The target is NudK, a GDP-mannose pyrophosphatase from Actinomycetes. The site is an exposed β-strand, together with the loops and short helical stretches around it.

Target sequence: MTAGIDTPDRRGRTGLDRAGRDLTGNPRVKVRDVQVLSSHWYVLRNTVFDYQDRHGRWTTHERETHDRGNGATILLYNRERRTVVLIRQFRYPAYVNGHPDGMLLETPGGLLDEDRPEDAVRRETAEETGYVIGELEHVVDAYMSPGSVTEIVHCYAAPVEGEPQIAGAAGLAEEGEDIEVVELPFDRALAMTRDGGITDAKTIMLLQWAALDGPFARA

Starting minibinder, 67 residues: MIHTRDEIIESAKTMKEAERRVLEALDYYGYHEEDYDIKRIVRKDENGEIVFIVIAELNERRYRRRQ

A model of the two together, with the target as the first chain:
């Protein structure tokens, strides 16, 4: 009785990235019903489930889940100049929630769209920044907002050299993207994670990783 | 093009030229490059052509230490 688990989004992806088909991994959780509340670009579901607390008591819960699929992102860094390469773009959800102009600095990335994470991040890097990257380092997989959003983001890092280009961005004009490629000193970017200049969580995490364990860590 | 103590901005059809113009402006006004954070931006203009922008932003702490 789990109608709606397999409802695809407008991109043709099945919702929960197969999560609904594998909801047997916790015997203290019993899914009773799944209702599709909205199915447009992404899928909003309400799931009714029973949960057994640590005292053995069963109670019924409901959770709305926003399923946009999964993503990959990458910190691009230039060793010679000690800089990072970010993109700047308009994010309507941040704007409507009070970000001054909605223009966020972020690590490049996007949805997997049926690709392996490594392939998706190479594609997104080329399309958004024009860099062709060689070696990838996997940094972490992270849930971005697990209270309501199903997305996990596969996070990478790679060195780059030379100048950024927007070679692929011209092909994204019909999708409404107005992307700037922004290279700035690493120490400046790192400071911006603490003063409100950078407020995107994956970007904060990767910049701080770069200082802690990454390419700009102190020996 | 903006030329103030706090911010030098130049744009050009190549990154190298935009950088050169920023460095020349810093030198002309007697500003020390090491007091500035250099930011490099690539975007498209209203005609769809690639524009390279280099911005030197004054780092107040480094500038104050030099004074």
């Amino acid at each position: 009785m789990t109608a709606g688990i397999d409802t695809p989004d407008r991109r043709g992806r099945t919702g929960l990235d197969r999560a609904g088909r594998d909801l047997t991994g916790n015997p203290r959780v019993k899914v009773r019903d799944v209702q599709v509340l909205s199915s447009h670009w992404y899928v909003l579901r309400n799931t009714v489930f029973d949960y057994q607390d640590r005292h053995g008591r069963w109670t019924t819960h409901e959770r709305e889940t926003h399923d946009r699929g999964n993503g990959a992102t990458i910190l691009l860094y230039n060793r010679e100049r000690r800089t990072v390469v970010l993109i700047r773009q308009f994010r309507y959800p941040a704007y409507v929630n009070g970000h001054p102009d909605g223009m966020l600095l972020e690590t490049p990335g996007g949805l997997l769209d049926e690709d392996r994470p490594e392939d998706a991040v190479r594609r997104e890097t080329a399309e958004e920044t024009g860099y062709v990257i060689g070696e990838l380092e996997h940094v972490v997989d992270a849930y971005m907002s697990p209270g309501s959003v199903t997305e996990i983001v596969h996070c990478y890092a790679a060195p780059v050299e030379g100048e950024p280009q927007i070679a692929g961005a011209a092909g994204l004009a019909e999708e409404g993207e107005d992307i700037e490629v922004v290279e700035l000193p690493f120490d400046r970017a790192l400071a911006m994670t603490r003063d409100g200049g950078i407020t995107d969580a994956k970007t904060i995490m990767l910049l701080q990783w770069a200082a802690l364990d990454g390419p700009f860590a102190r020996a | 093009m903006i030329h103030t103590r706090d911010e030098i901005i130049e744009s050009a059809k190549t990154m190298k030229e935009a950088e050169r113009r920023v460095l020349e402006a810093l030198d002309y006004y007697g500003y020390h490059e090491e007091d500035y954070d250099i930011k490099r931006i690539v975007r498209k203009d209203e005609n769809g052509e690639i524009v390279f922008i280099v911005i030197a932003e004054l780092n107040e702490r480094r500038y104050r230490r030099r004074q």

Along the target strand, acidic E180 and E183 lie among nonpolar V181, V182, L184 and P185. Nearby are nonpolar P164, I166, L172 and A173, and charged R81, E163 and R188. The binder's third strand pairs with this strand through backbone hydrogen bonds. Below, residues numbered above 67 are the target's, and the rest are the binder's.

All structures and binding outcomes here are computed estimates, and none has been measured. Each mutant is compared with the working design, the best so far, which is initially the starting sequence.

## Mutant 1: position 44

Does K to L at position 44 confer improved recognition of the target?

Prediction: No, recognition worsens greatly. K44, on the binder's third strand, rests against target A170. Leucine keeps a nonpolar surface but gives up reach and positive charge, either of which may matter. The mutant finds no reliable placement on the target.

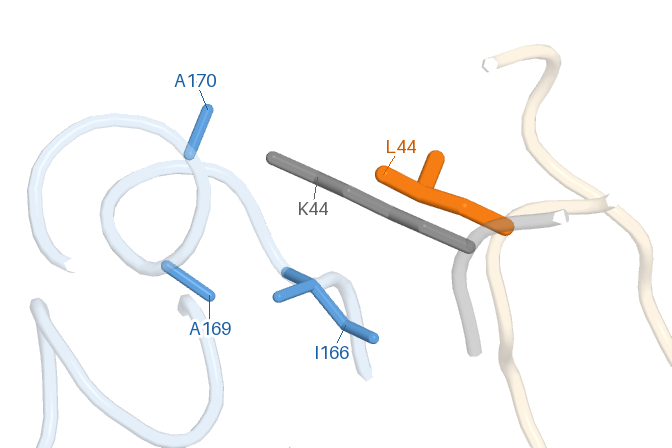
K to L at position 44, overlaid on the working design's pose, with the old side chain gray, the new one orange, and target I166, A169 and A170 blue. Only one of the repeated predictions is pictured each time, with dashes for its possible hydrogen bonds; the text goes by what most predictions agree on, which may be fewer bonds.

## Mutant 2: position 15

What do you think: does M to K at position 15 leave the target bound more firmly?

Prediction: No, far less firmly. M15, in the first helix, lies against target E163. Lysine might seem a natural partner for that glutamate, yet the mutant's position on the target becomes uncertain. Perhaps methionine supplies packing that a charged side chain cannot.

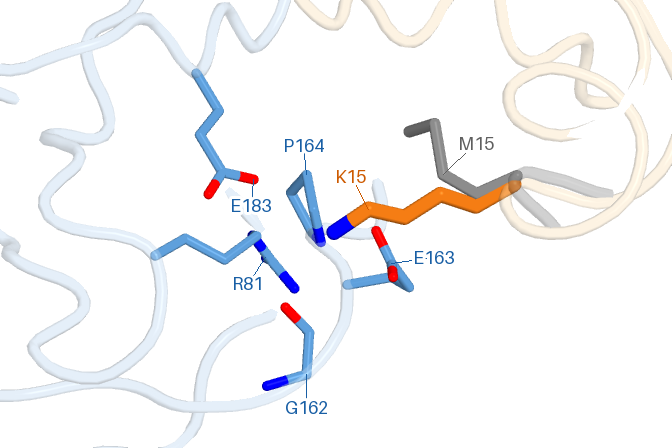
M to K at position 15, with target R81, E163, P164 and E183.

## Mutant 3: position 44

How does K to I at position 44 look for binding?

Prediction: Poor; binding deteriorates sharply. Isoleucine generally suits strands, but putting it in place of the lysine beside target A170 yields no convincing complex. Strand preference apparently cannot make up for lysine's length or amino group.

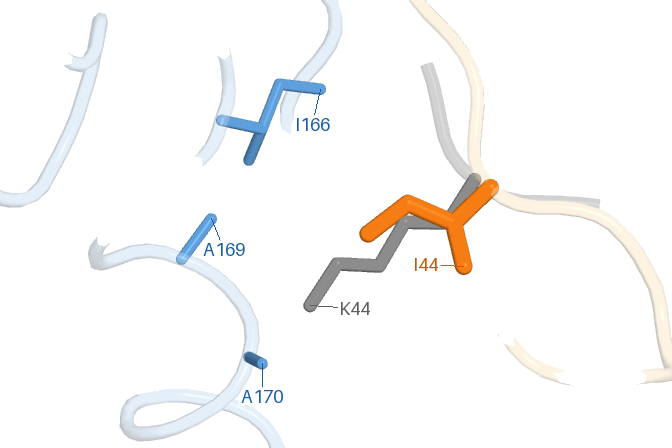
K to I at position 44, with target I166, A169 and A170.

## Mutant 4: position 40

Were the binder to carry R to I at position 40, how would it fare against the target?

Prediction: Likely far worse than the working design. R40, on the third strand, lies against target E183, and their backbones are hydrogen bonded. It also sits near the like charge of target R81. Isoleucine removes that possible repulsion, but no dependable binding mode remains, suggesting that arginine gives more than it costs.

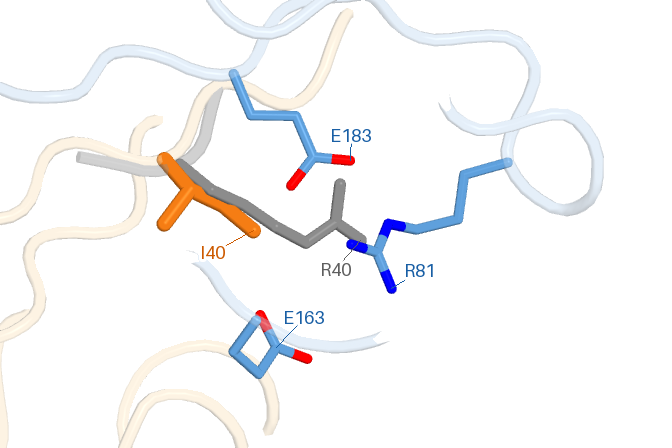
R to I at position 40, with target R81, E163 and E183.

## Mutant 5: position 40

Does R to L at position 40 compromise recognition of the target?

Prediction: Yes, severely. Leucine branches farther from the backbone than isoleucine, yet the pairing with target E183 again cannot be placed reliably. With glutamates E163 and E183 nearby, the missing charge is a likelier cause than branching.

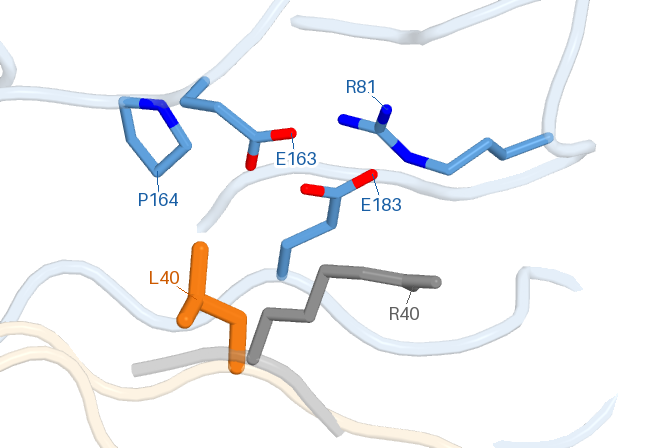
R to L at position 40, with target R81, E163, P164 and E183.

## Mutant 6: position 43

Suppose R to K at position 43 were present. Would this become a poorer binder?

Prediction: Yes, a poorer one. R43, on the third strand, lies against target E180 and forms a salt bridge with it. Lysine keeps the charge, but the docking becomes uncertain. Arginine's longer reach and broad, flat tip may fit this glutamate better.

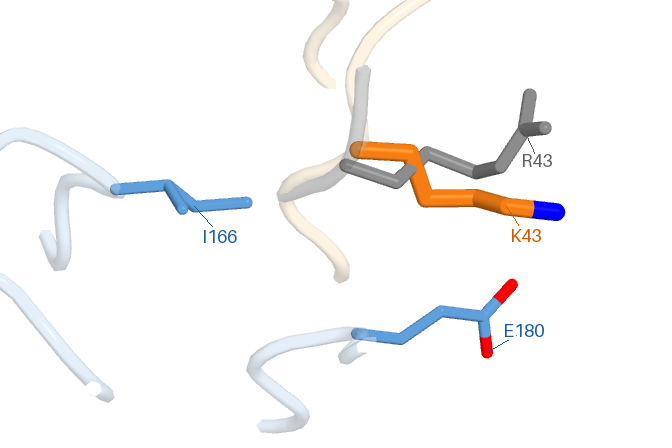
R to K at position 43, with target I166 and E180.

## Mutant 7: position 41

Does I to A at position 41 improve recognition of the target?

Prediction: No, recognition is much worse. I41, midway along the pairing strand, covers target E180 and V182. Alanine's single methyl group is probably too small to do so, and no well-defined complex emerges.

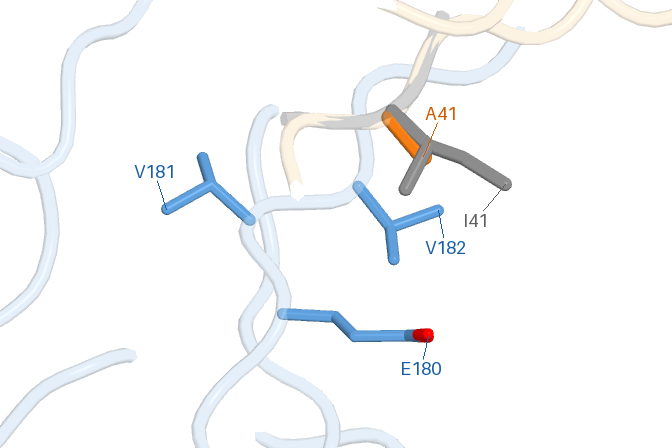
I to A at position 41, with target E180, V181 and V182.

## Mutant 8: position 40

I'm curious how you would judge R to S at position 40: is the target held more firmly?

Prediction: No, much less firmly. Serine is polar but short and uncharged, and this mutant has no clear seat on the target. Polarity alone seems unable to replace arginine's contact with target E183.

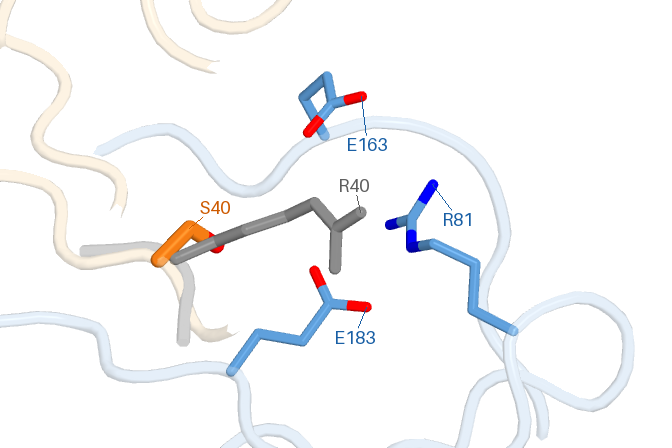
R to S at position 40, with target R81, E163 and E183.

## Mutant 9: position 40

How does R to F at position 40 look for binding?

Prediction: Poor; binding falls steeply. Phenylalanine offers a large, flat group where arginine meets target E183, yet gives no trustworthy arrangement. All four replacements lack a positive charge on a long side chain, which may be what this spot needs.

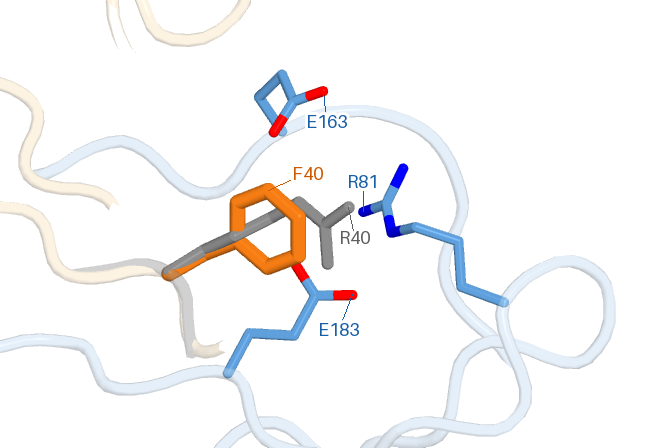
R to F at position 40, with target R81, E163 and E183.

## Mutant 10: position 42

Were the binder to carry V to I at position 42, how would it compare with the working design?

Prediction: Likely far better. V42, on the pairing strand, touches target P164 and I166 and shares a backbone hydrogen bond with V181. Isoleucine keeps all of this and, one carbon larger, also presses against V181, probably filling the nonpolar patch more fully.

Elsewhere, R40 gains a salt bridge with target E183, K44 meets A173 and F52 meets I166, while K39 loses contact with V182. This mutant becomes the working design.

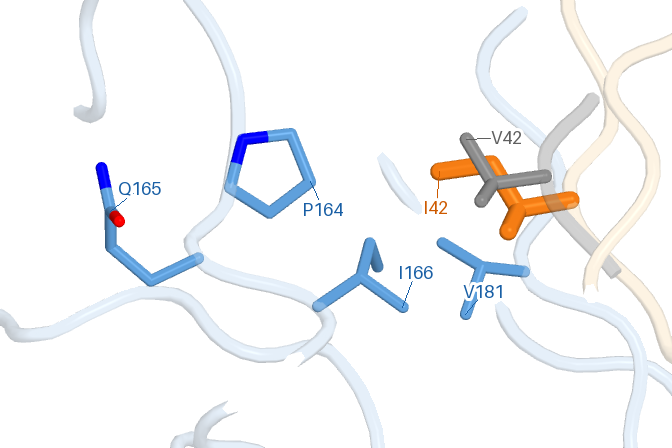
V to I at position 42, with target P164, Q165, I166 and V181.

## Mutant 11: position 43

Does R to H at position 43 compromise recognition of the target?

Prediction: Yes, badly. Histidine is shorter than arginine and mostly uncharged at neutral pH, so it is unlikely to reproduce the contact with target E180. The binder's placement becomes doubtful, as it does with lysine.

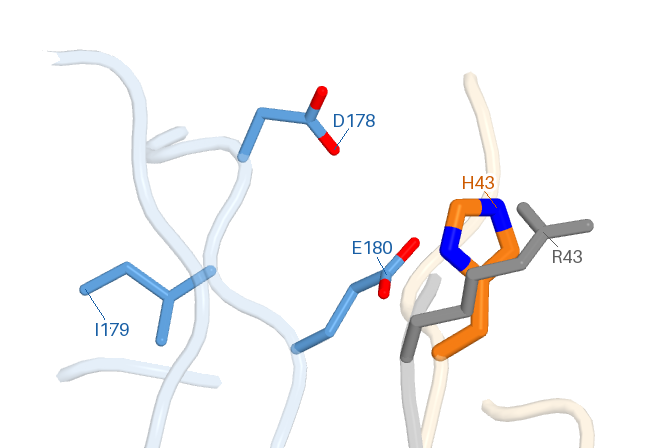
R to H at position 43, with target D178, I179 and E180.

## Mutant 12: position 41

Suppose I to A at position 41 were present, now alongside I42. Would this be a poorer binder?

Prediction: Yes, a far poorer one. Trimming the side chain that covers target E180 and V182 again leaves no reliable complex. Adjacent side chains point to opposite faces of a strand, so I42 probably cannot fill the gap.

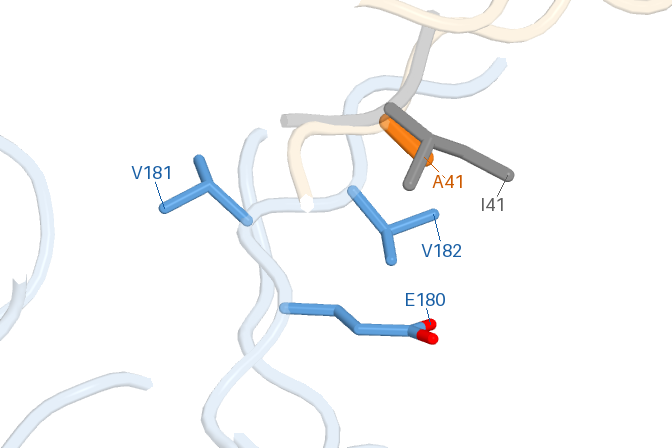
I to A at position 41, with target E180, V181 and V182.

## Mutant 13: position 57

Does E to Y at position 57 confer better recognition of the target?

Prediction: No, recognition worsens greatly. E57, on the fourth strand, only grazes target R188, yet tyrosine leaves the docking unresolved. So slight a contact hardly explains the loss, although attraction between the opposite charges may contribute.

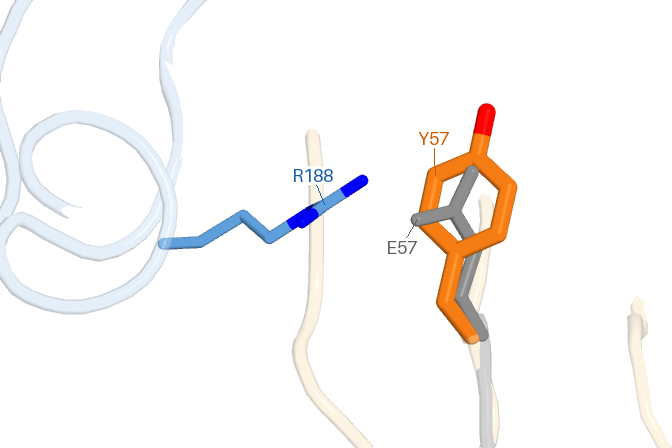
E to Y at position 57, with target R188.

## Mutant 14: position 41

I would welcome your view: does I to K at position 41 leave the target bound more firmly?

Prediction: No, far less firmly. Lysine could in principle pair with target E180, but no credible binding mode appears. Taken with the alanine mutants, this suggests that isoleucine's branched, nonpolar bulk against target V182 is what counts.

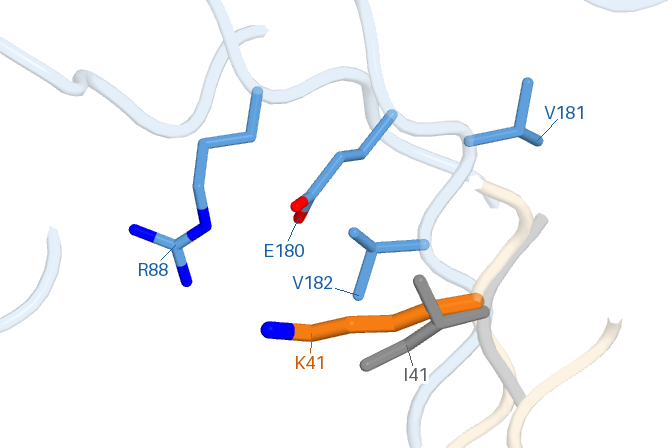
I to K at position 41, with target R88, E180, V181 and V182.

## Mutant 15: position 44

How does K to V at position 44 look for binding?

Prediction: Poor; binding drops a long way. In the current working design, K44 lies against target L172 and A173 and hydrogen bonds to their backbones. Valine's short side chain cannot donate such bonds, which may be why the mutant has no settled placement.

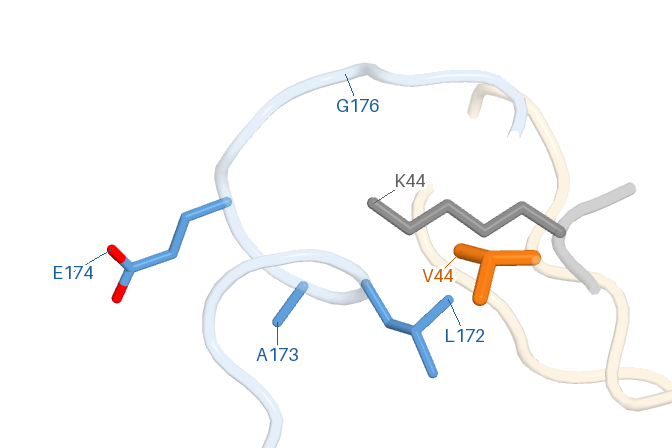
K to V at position 44, with target L172, A173, E174 and G176.

## Mutant 16: position 44

Were the binder to carry K to L at position 44 together with I42, how would it fare?

Prediction: Likely far worse than the working design. Leucine is longer than valine, but it too has no amino group for the backbone of target L172 and A173, and the complex is again uncertain. Nonpolar contact alone appears insufficient here.

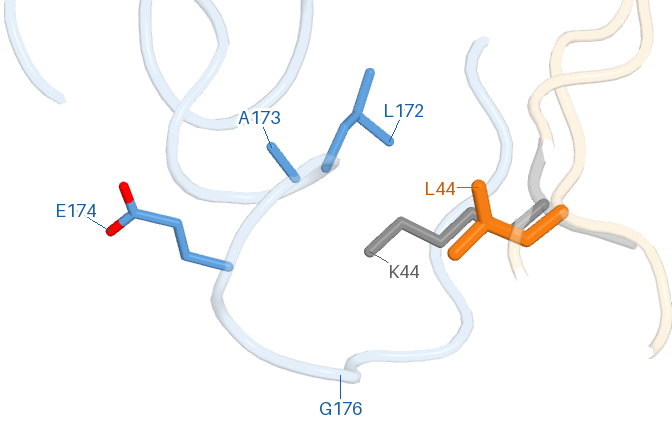
K to L at position 44, with target L172, A173, E174 and G176.

## Mutant 17: position 61

Does R to E at position 61 compromise recognition of the target?

Prediction: No, recognition improves. Position 61 is in the second helix, where neither residue makes lasting contact with the target. Elsewhere, I42 loses its packing against target I166, as does K44 against A173, so the contacts do not explain the gain. The mutation joins I42 in the working design.

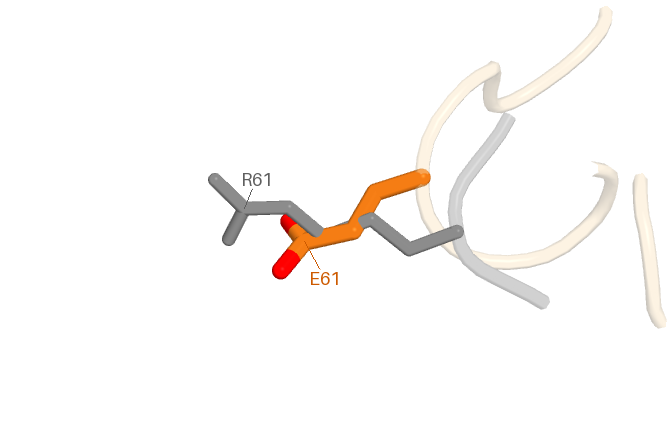
R to E at position 61, with no target residue close enough to be drawn.

## Mutant 18: position 39

Suppose K to I at position 39 were present. Would this become a poorer binder?

Prediction: No, a better one. Both side chains, on the pairing strand, rest against target L184. Isoleucine is plausibly the better partner for a leucine, and it favors strand geometry. I42 also recovers its contact with target I166, and K44 gains packing against A173 and a hydrogen bond to its backbone. The mutation is kept.

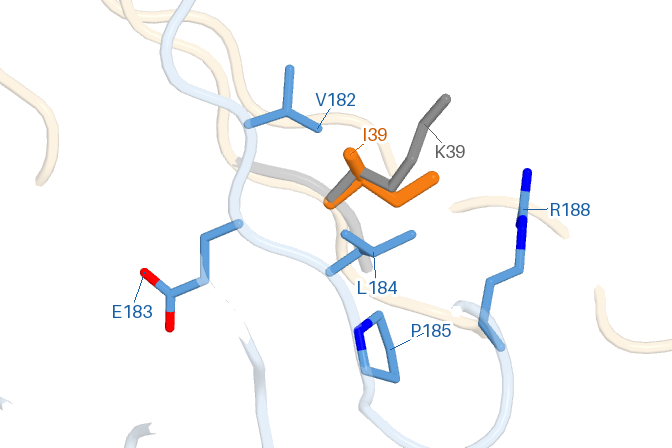
K to I at position 39, with target V182, E183, L184, P185 and R188.

## What the predictions favor

The best design combines V to I at position 42, R to E at position 61 and K to I at position 39. It is predicted to bind far better than the starting design.

Final sequence: MIHTRDEIIESAKTMKEAERRVLEALDYYGYHEEDYDIIRIIRKDENGEIVFIVIAELNEERYRRRQ

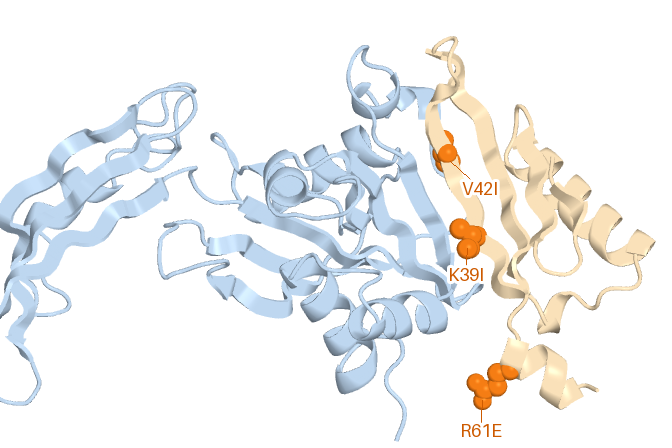
The whole final complex, with the target pale blue, the binder pale orange, and side chains that differ from the start as orange spheres.

The predictions favor a binder strand that pairs with the backbone of target V181 and E183 through positions 42 and 40. Isoleucine suits its nonpolar contacts: I39 against L184, I41 against V182, and I42 against P164, I166 and V181. Binder I50 and F52 add cover for I166, while M15 rests on E163.

Long, positive side chains are favored at the strand's other contact positions. In the final model, R40 forms salt bridges with target E163 and E183 despite nearby R81, R43 lies against E180, and K44 hydrogen bonds to the backbone of L172, A173 and E174. Acidic D37 and E57 pair with target R188, and glutamate is preferred to arginine at position 61 for reasons that remain unclear.

The predictions argue against replacing R40 or K44 with uncharged residues, shortening R43 even with its charge kept, shrinking or charging I41, and placing lysine at position 15 or tyrosine at position 57.